The target was a DUF3891 family protein from Cytophagales.

Target sequence: MIVKAIPTGWEVIYQRAHGLLAAQLAHHWKWDEAPLYWTHTLLAIAEHDDGLAEAQSPHNLTEAGAPKHFMQLGYTPEQYRNVMEIASSKSRWNALMTSMHLTFLYSNTKEDKELLKFLEEQLEYQRVLLKGLNIQKHQAERMYYFVEWCDALSLLLCMDRVQPDQRKMEISQGPDGTFHQLWQGPTGELRVEPWPFKENKFVVDVEYRNLDQLQFESIKALSEGLQKAPVQVRKWKFAKS

Starting minibinder: MKYLKLPFKSEKAAEEAAKALRKILKKEKKKSGGKLKNAKLRVMVYPEYYLEPGLEPTYYVLIDFSKE

All structures and changes in binding were predicted by computation, and none was confirmed by measurement.

## Round 1

In p.Tyr3Ile + p.Tyr49Asp, the binder gave up Tyr3, which lay against target Pro7, Thr8, Gly9 and Leu214, and Tyr49, which met target Met71, Gln72 and Arg161. The pair was predicted to be a large loss for binding and was dropped. No reliable complex emerged, and neither swap could be blamed alone.

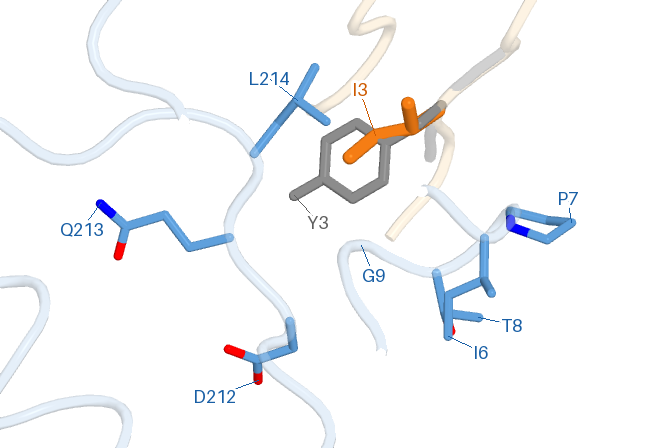
Swap p.Tyr3Ile is overlaid on the earlier pose (old side chain gray, new orange), with target residues including Pro7 and Leu214 in blue. In every panel, a dashed line is a polar contact in that particular model; the text counts only contacts that most of the models share.

## Round 2

The swaps p.Lys2Met + p.Asp64Leu replaced a loop lysine that grazed target Pro7 and Asp212 and a third-strand aspartate resting on target Leu214. Given both, the binder was expected to bind far worse, so the starting design stayed. The sparse original contacts did not explain why.

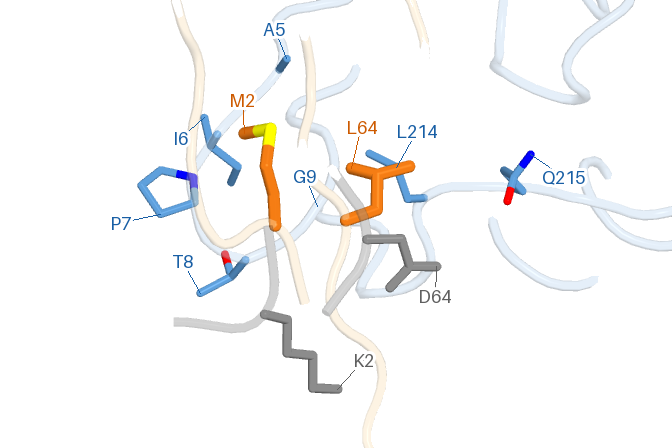
Swaps p.Lys2Met + p.Asp64Leu are overlaid on the earlier pose near target Pro7 and Leu214.

## Round 3

The pair p.Tyr3Ile + p.Lys5Leu altered the binder's first strand. Besides its contacts around target Pro7, Tyr3 had hydrogen-bonded to the target backbone at Asp212 and Leu214, as Lys5 had at Ala5. Judged against the starting design, the variant's predicted hold was firmer, and it became the current lead.

Ile3 kept the backbone hydrogen bond to target Pro7 and nestled against Pro7, Gly9 and Leu214, while Leu5 covered target Ala5, Ile6 and Pro7. Nonpolar packing may have outweighed the lost hydrogen bonds, which included one between binder Tyr49's backbone and target Arg161.

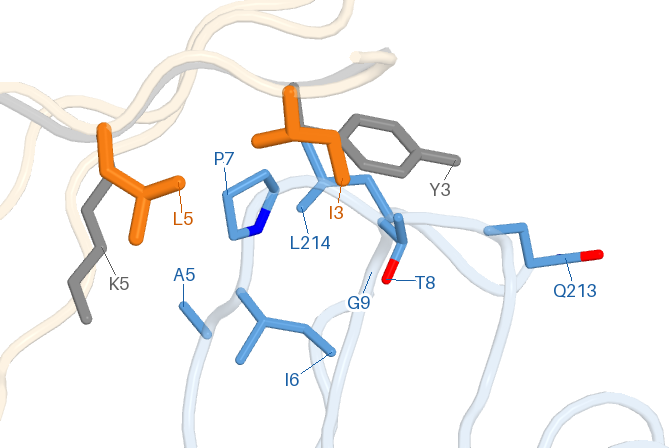
Swaps p.Tyr3Ile + p.Lys5Leu appear with target Ala5, Pro7 and Leu214.

## Round 4

In p.Leu5Trp + p.Asp64Met, the outgoing leucine had covered target Ala5 to Pro7, and the aspartate had touched target Leu214. The combination was a heavy predicted loss and was discarded. No dependable pose was found, though tryptophan's bulk may have crowded the paired backbones.

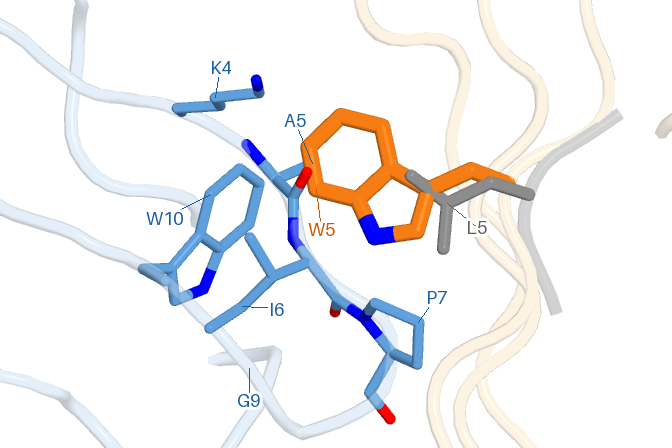
Swap p.Leu5Trp is overlaid on the earlier pose near target Ala5, Ile6 and Pro7.

## Round 5

The swap p.Tyr46Met removed a second-strand tyrosine that leaned on target Trp10 and Ala66 and hydrogen-bonded to Gln72 and the backbone of Pro67 and His69. With methionine there, the binder was predicted to bind much worse, and Tyr46 stayed. A flexible thioether probably could not replace both a flat ring and its hydroxyl.

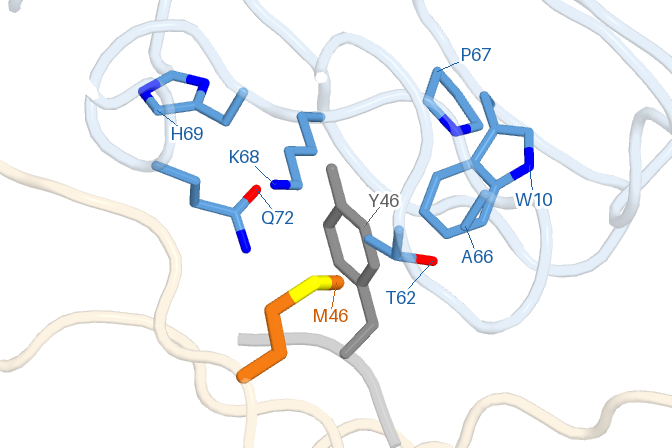
Swap p.Tyr46Met appears with target Trp10, Pro67, His69 and Gln72.

## Round 6

Next door, p.Pro47Tyr replaced a proline that sat against target Gln72. Beside the current lead, this variant's modelled hold was far looser, and it was set aside. Proline's compact, rigid ring may have shaped the approach to the following binder loop.

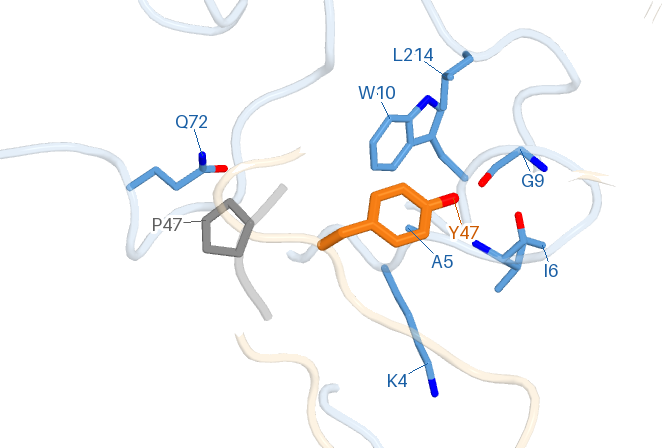
Swap p.Pro47Tyr is overlaid on the earlier pose near target Trp10 and Gln72.

## Round 7

The swaps p.Ile3Tyr + p.Leu51Lys changed the isoleucine beside target Pro7, Gly9 and Leu214 and a loop leucine lying on target Leu155, Leu156 and Met159. Together they were a large computed loss and were not kept. A charge would plausibly suit that greasy patch poorly, but the lysine's effect was not isolated.

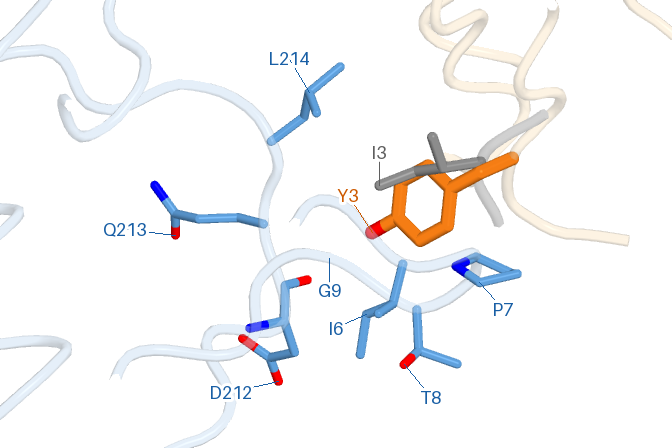
Swap p.Ile3Tyr is overlaid on the earlier pose near target Pro7, Gly9 and Leu214.

## Round 8

In the same loop, p.Tyr49Met removed a ring that rested on target Met71 and Gln72. Given this swap, the binder was expected to bind far more weakly, leaving the current lead unchanged. Methionine is also hydrophobic, so the ring's shape may have been what mattered.

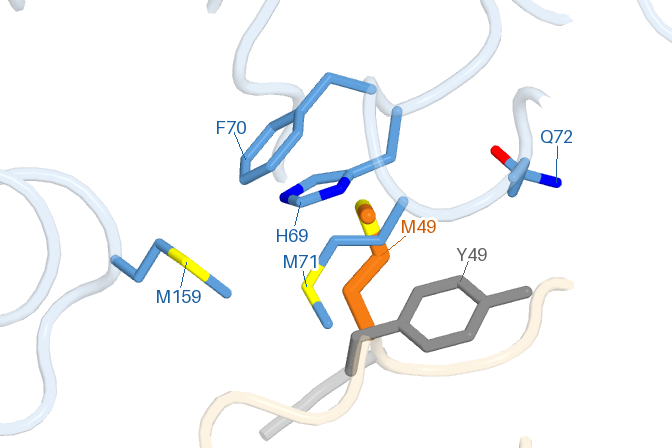
Swap p.Tyr49Met is overlaid on the earlier pose near target Met71 and Gln72.

## Round 9

The swap p.Leu62Ala shortened a third-strand side chain that reached target Ala5, Trp10 and Leu214. Relative to the current lead, the predicted grip was much looser, and leucine was retained. A methyl group was probably too short to bridge these three nonpolar residues.

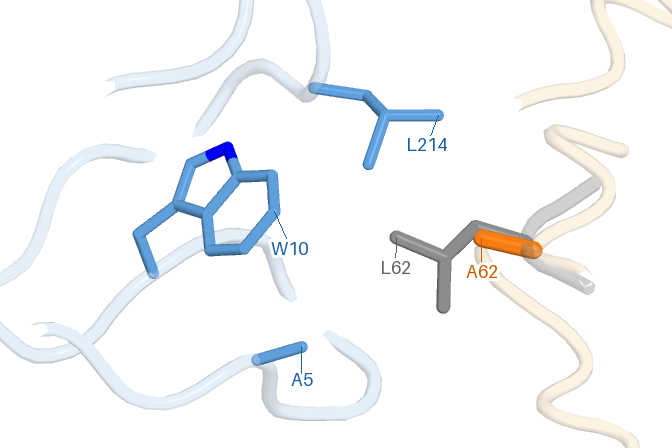
Swap p.Leu62Ala appears with target Ala5, Trp10 and Leu214.

## Round 10

In p.Tyr50Trp + p.Asp64Ile, the loop tyrosine had lain along target Arg161 and the aspartate against target Leu214. The pair was a steep predicted loss and was abandoned. Without a trustworthy pose, the contacts offered no explanation.

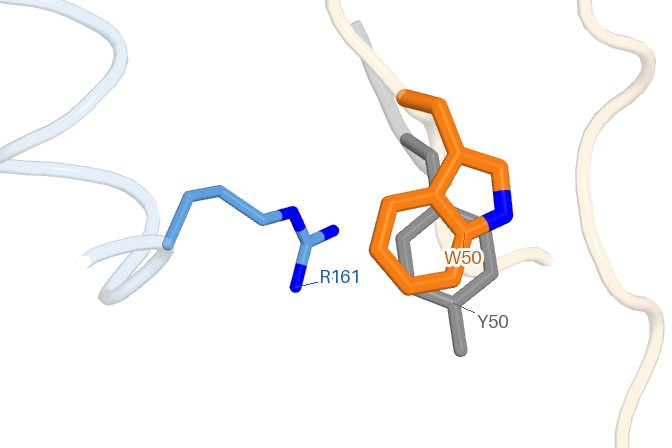
Swap p.Tyr50Trp appears with target Arg161.

## Round 11

The swap p.Met44Ala trimmed a second-strand residue that touched target Trp10, Ala64, Ala66, Leu214 and Gln215. With alanine there, the binder was predicted to bind far worse, and the swap was rejected. Truncation likely left a gap between the nonpolar surfaces.

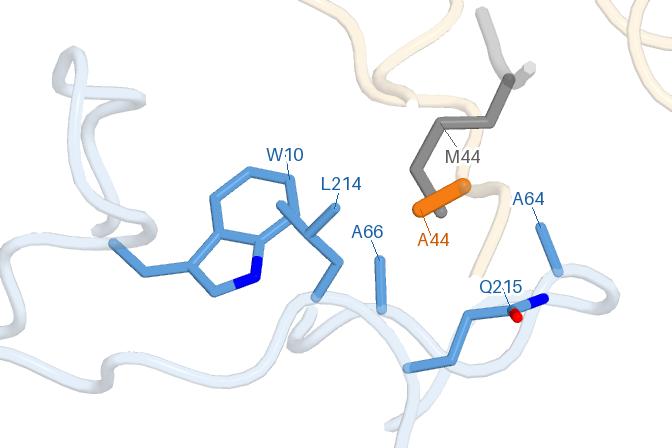
Swap p.Met44Ala appears with target Trp10, Ala64, Ala66 and Leu214.

## Round 12

The pair p.Leu51Lys + p.Glu52Leu replaced the leucine on target Leu155, Leu156 and Met159 and a glutamate that only brushed target Arg161 and Met169. The computed hold was far looser than that of the current lead, which stood. Adding a positive charge and removing a negative one near an arginine may have been unfavorable, as may losing the leucine's packing.

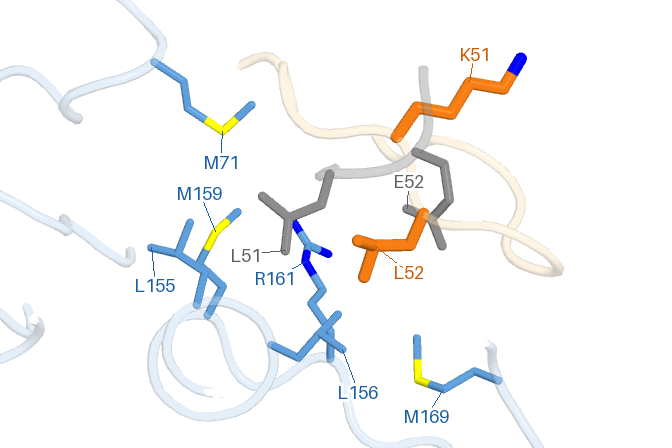
Swaps p.Leu51Lys + p.Glu52Leu appear with target Leu155, Met159, Arg161 and Met169.

## Round 13

Made alone, p.Ile3Tyr restored the starting residue where isoleucine contacted target Pro7, Gly9 and Leu214. The reversion was a large predicted loss, so Ile3 remained. At least alongside binder Leu5, a compact branched side chain seemed to fit this site better than a long aromatic one.

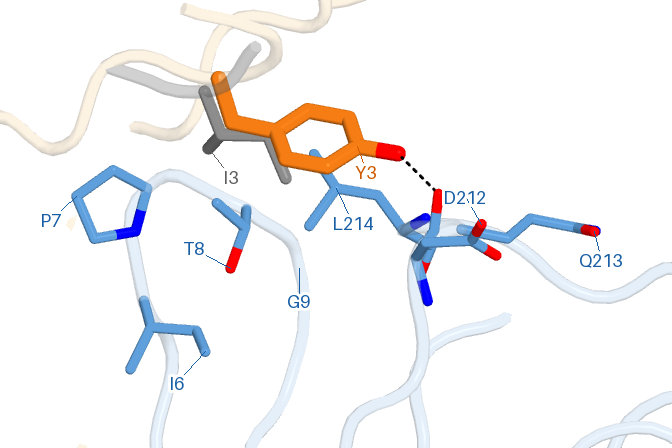
Swap p.Ile3Tyr appears with target Pro7, Gly9 and Leu214.

## Round 14

The swaps p.Tyr49Phe + p.Tyr50Trp changed adjacent rings, the first on target Met71 and Gln72, the second on target Arg161. Carrying both, the binder was expected to bind much worse, and the variant was dropped. No credible pose resulted. Tryptophan at binder position 50 had also featured in round 10, which cast suspicion on its bulk without isolating it.

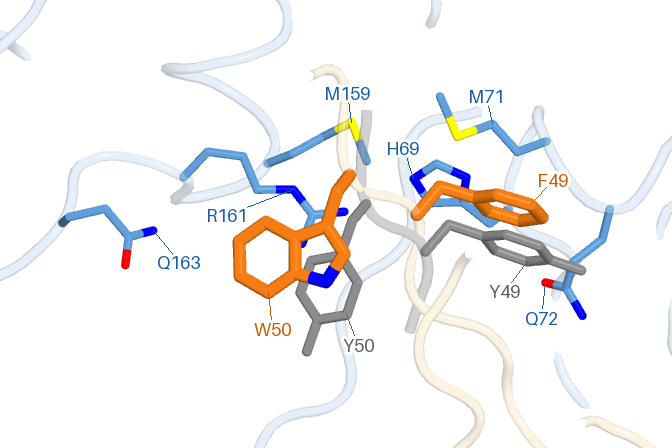
Swaps p.Tyr49Phe + p.Tyr50Trp appear with target Met71, Gln72 and Arg161.

## Round 15

In p.Leu51Tyr + p.Asp64Ala, the residue on target Leu155, Leu156 and Met159 grew, while the one on target Leu214 shrank. Against the current lead, the modelled hold was far weaker, and neither swap was kept. Tyrosine may have been too large for the patch, or the aspartate may have been missed.

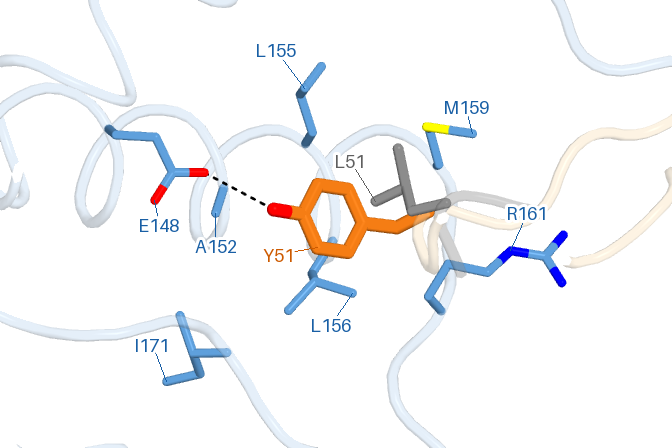
Swap p.Leu51Tyr appears with target Leu155, Leu156 and Met159.

## Round 16

The pair p.Tyr49Phe + p.Leu51Pro took the hydroxyl from the ring on target Met71 and Gln72 and replaced the leucine on target Leu155, Leu156 and Met159. It was a predicted gain for binding, and the variant became the current lead.

Both new residues kept those partners, with Phe49 adding target His69 and Pro51 adding target Arg161. Elsewhere, binder Met1 gained contact with target Thr8, Asp212 and Gln213, binder Lys2 lost a backbone hydrogen bond to target Pro7, and binder Leu62 left target Leu214. Proline may have stiffened the loop while keeping it nonpolar, although the credit belonged to the pair.

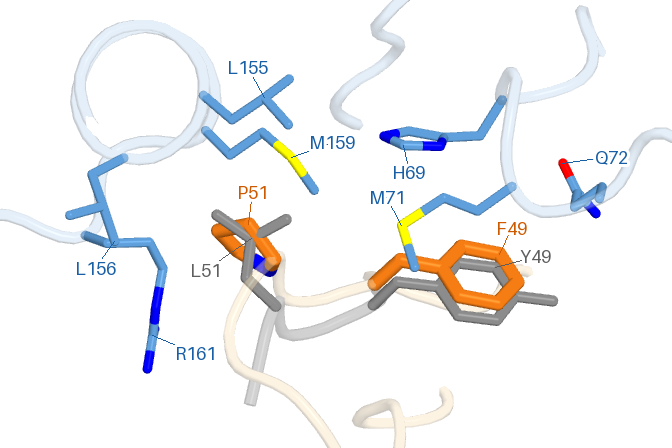
Swaps p.Tyr49Phe + p.Leu51Pro appear with target His69, Met71, Leu155 and Arg161.

## Round 17

The swap p.Met44Ile exchanged the methionine spanning target Trp10, Ala64, Ala66, Leu214 and Gln215. Given isoleucine, the binder was predicted to bind better, and the swap was carried forward.

Ile44 touched only target Ala64, Leu214 and Gln215, but binder Leu62 regained target Leu214. A branched, less flexible side chain perhaps supplied the bulk that alanine lacked while letting its neighbor settle.

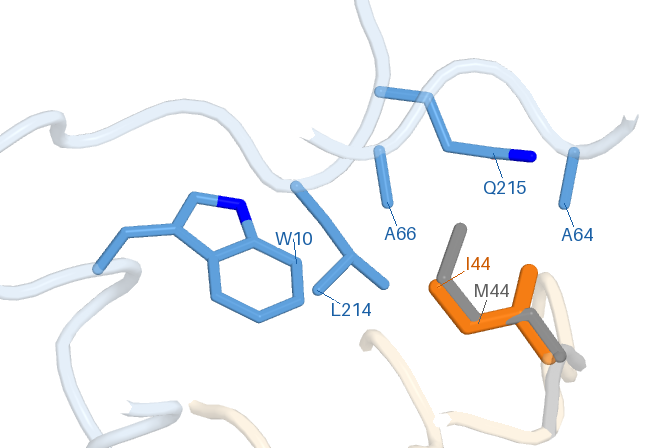
Swap p.Met44Ile appears with target Ala64, Leu214 and Gln215.

## The final design and the target's preferences

The best design carried p.Tyr3Ile + p.Lys5Leu + p.Met44Ile + p.Tyr49Phe + p.Leu51Pro. It had a confidently modelled interface and was predicted to bind far better than the start.

Final sequence: MKILLLPFKSEKAAEEAAKALRKILKKEKKKSGGKLKNAKLRVIVYPEFYPEPGLEPTYYVLIDFSKE

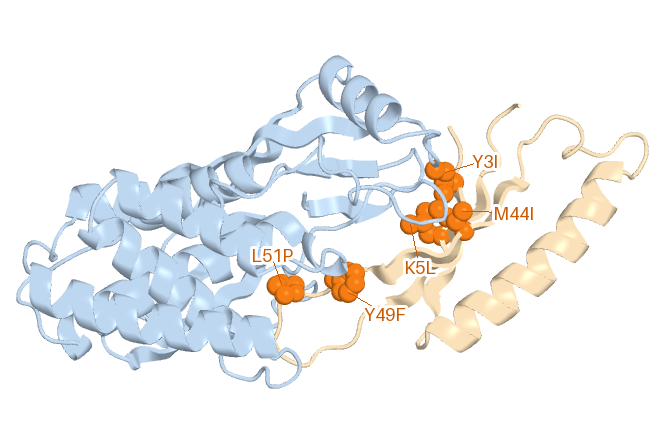
The final complex shows the target in pale blue and the binder in pale orange, with side chains that differ from the start as orange spheres.

The predictions favored medium-sized aliphatic side chains on the binder's strands: Ile3 and Leu5 around the backbone pairing with target Pro7, and Ile44 and Leu62 around target Leu214. Binder position 46 appeared to need tyrosine's ring and hydrogen bonds, with proline beside it. In the binder's loop, they favored an aromatic ring at 49 against target Met71 and Gln72, and a compact nonpolar residue at 51 against target Leu155, Leu156 and Met159. Binder Tyr50 and Glu52 both met target Arg161, the glutamate through a salt bridge.

Single swaps in the binder argued against tyrosine at 3 or 47, methionine at 46 or 49, and alanine at 44 or 62. The predictions also disfavored charge at 49 or 51, tryptophan at 5 or 50, tyrosine at 51, and replacement of Lys2, Glu52 or Asp64, but these were tested only in pairs and remained less certain.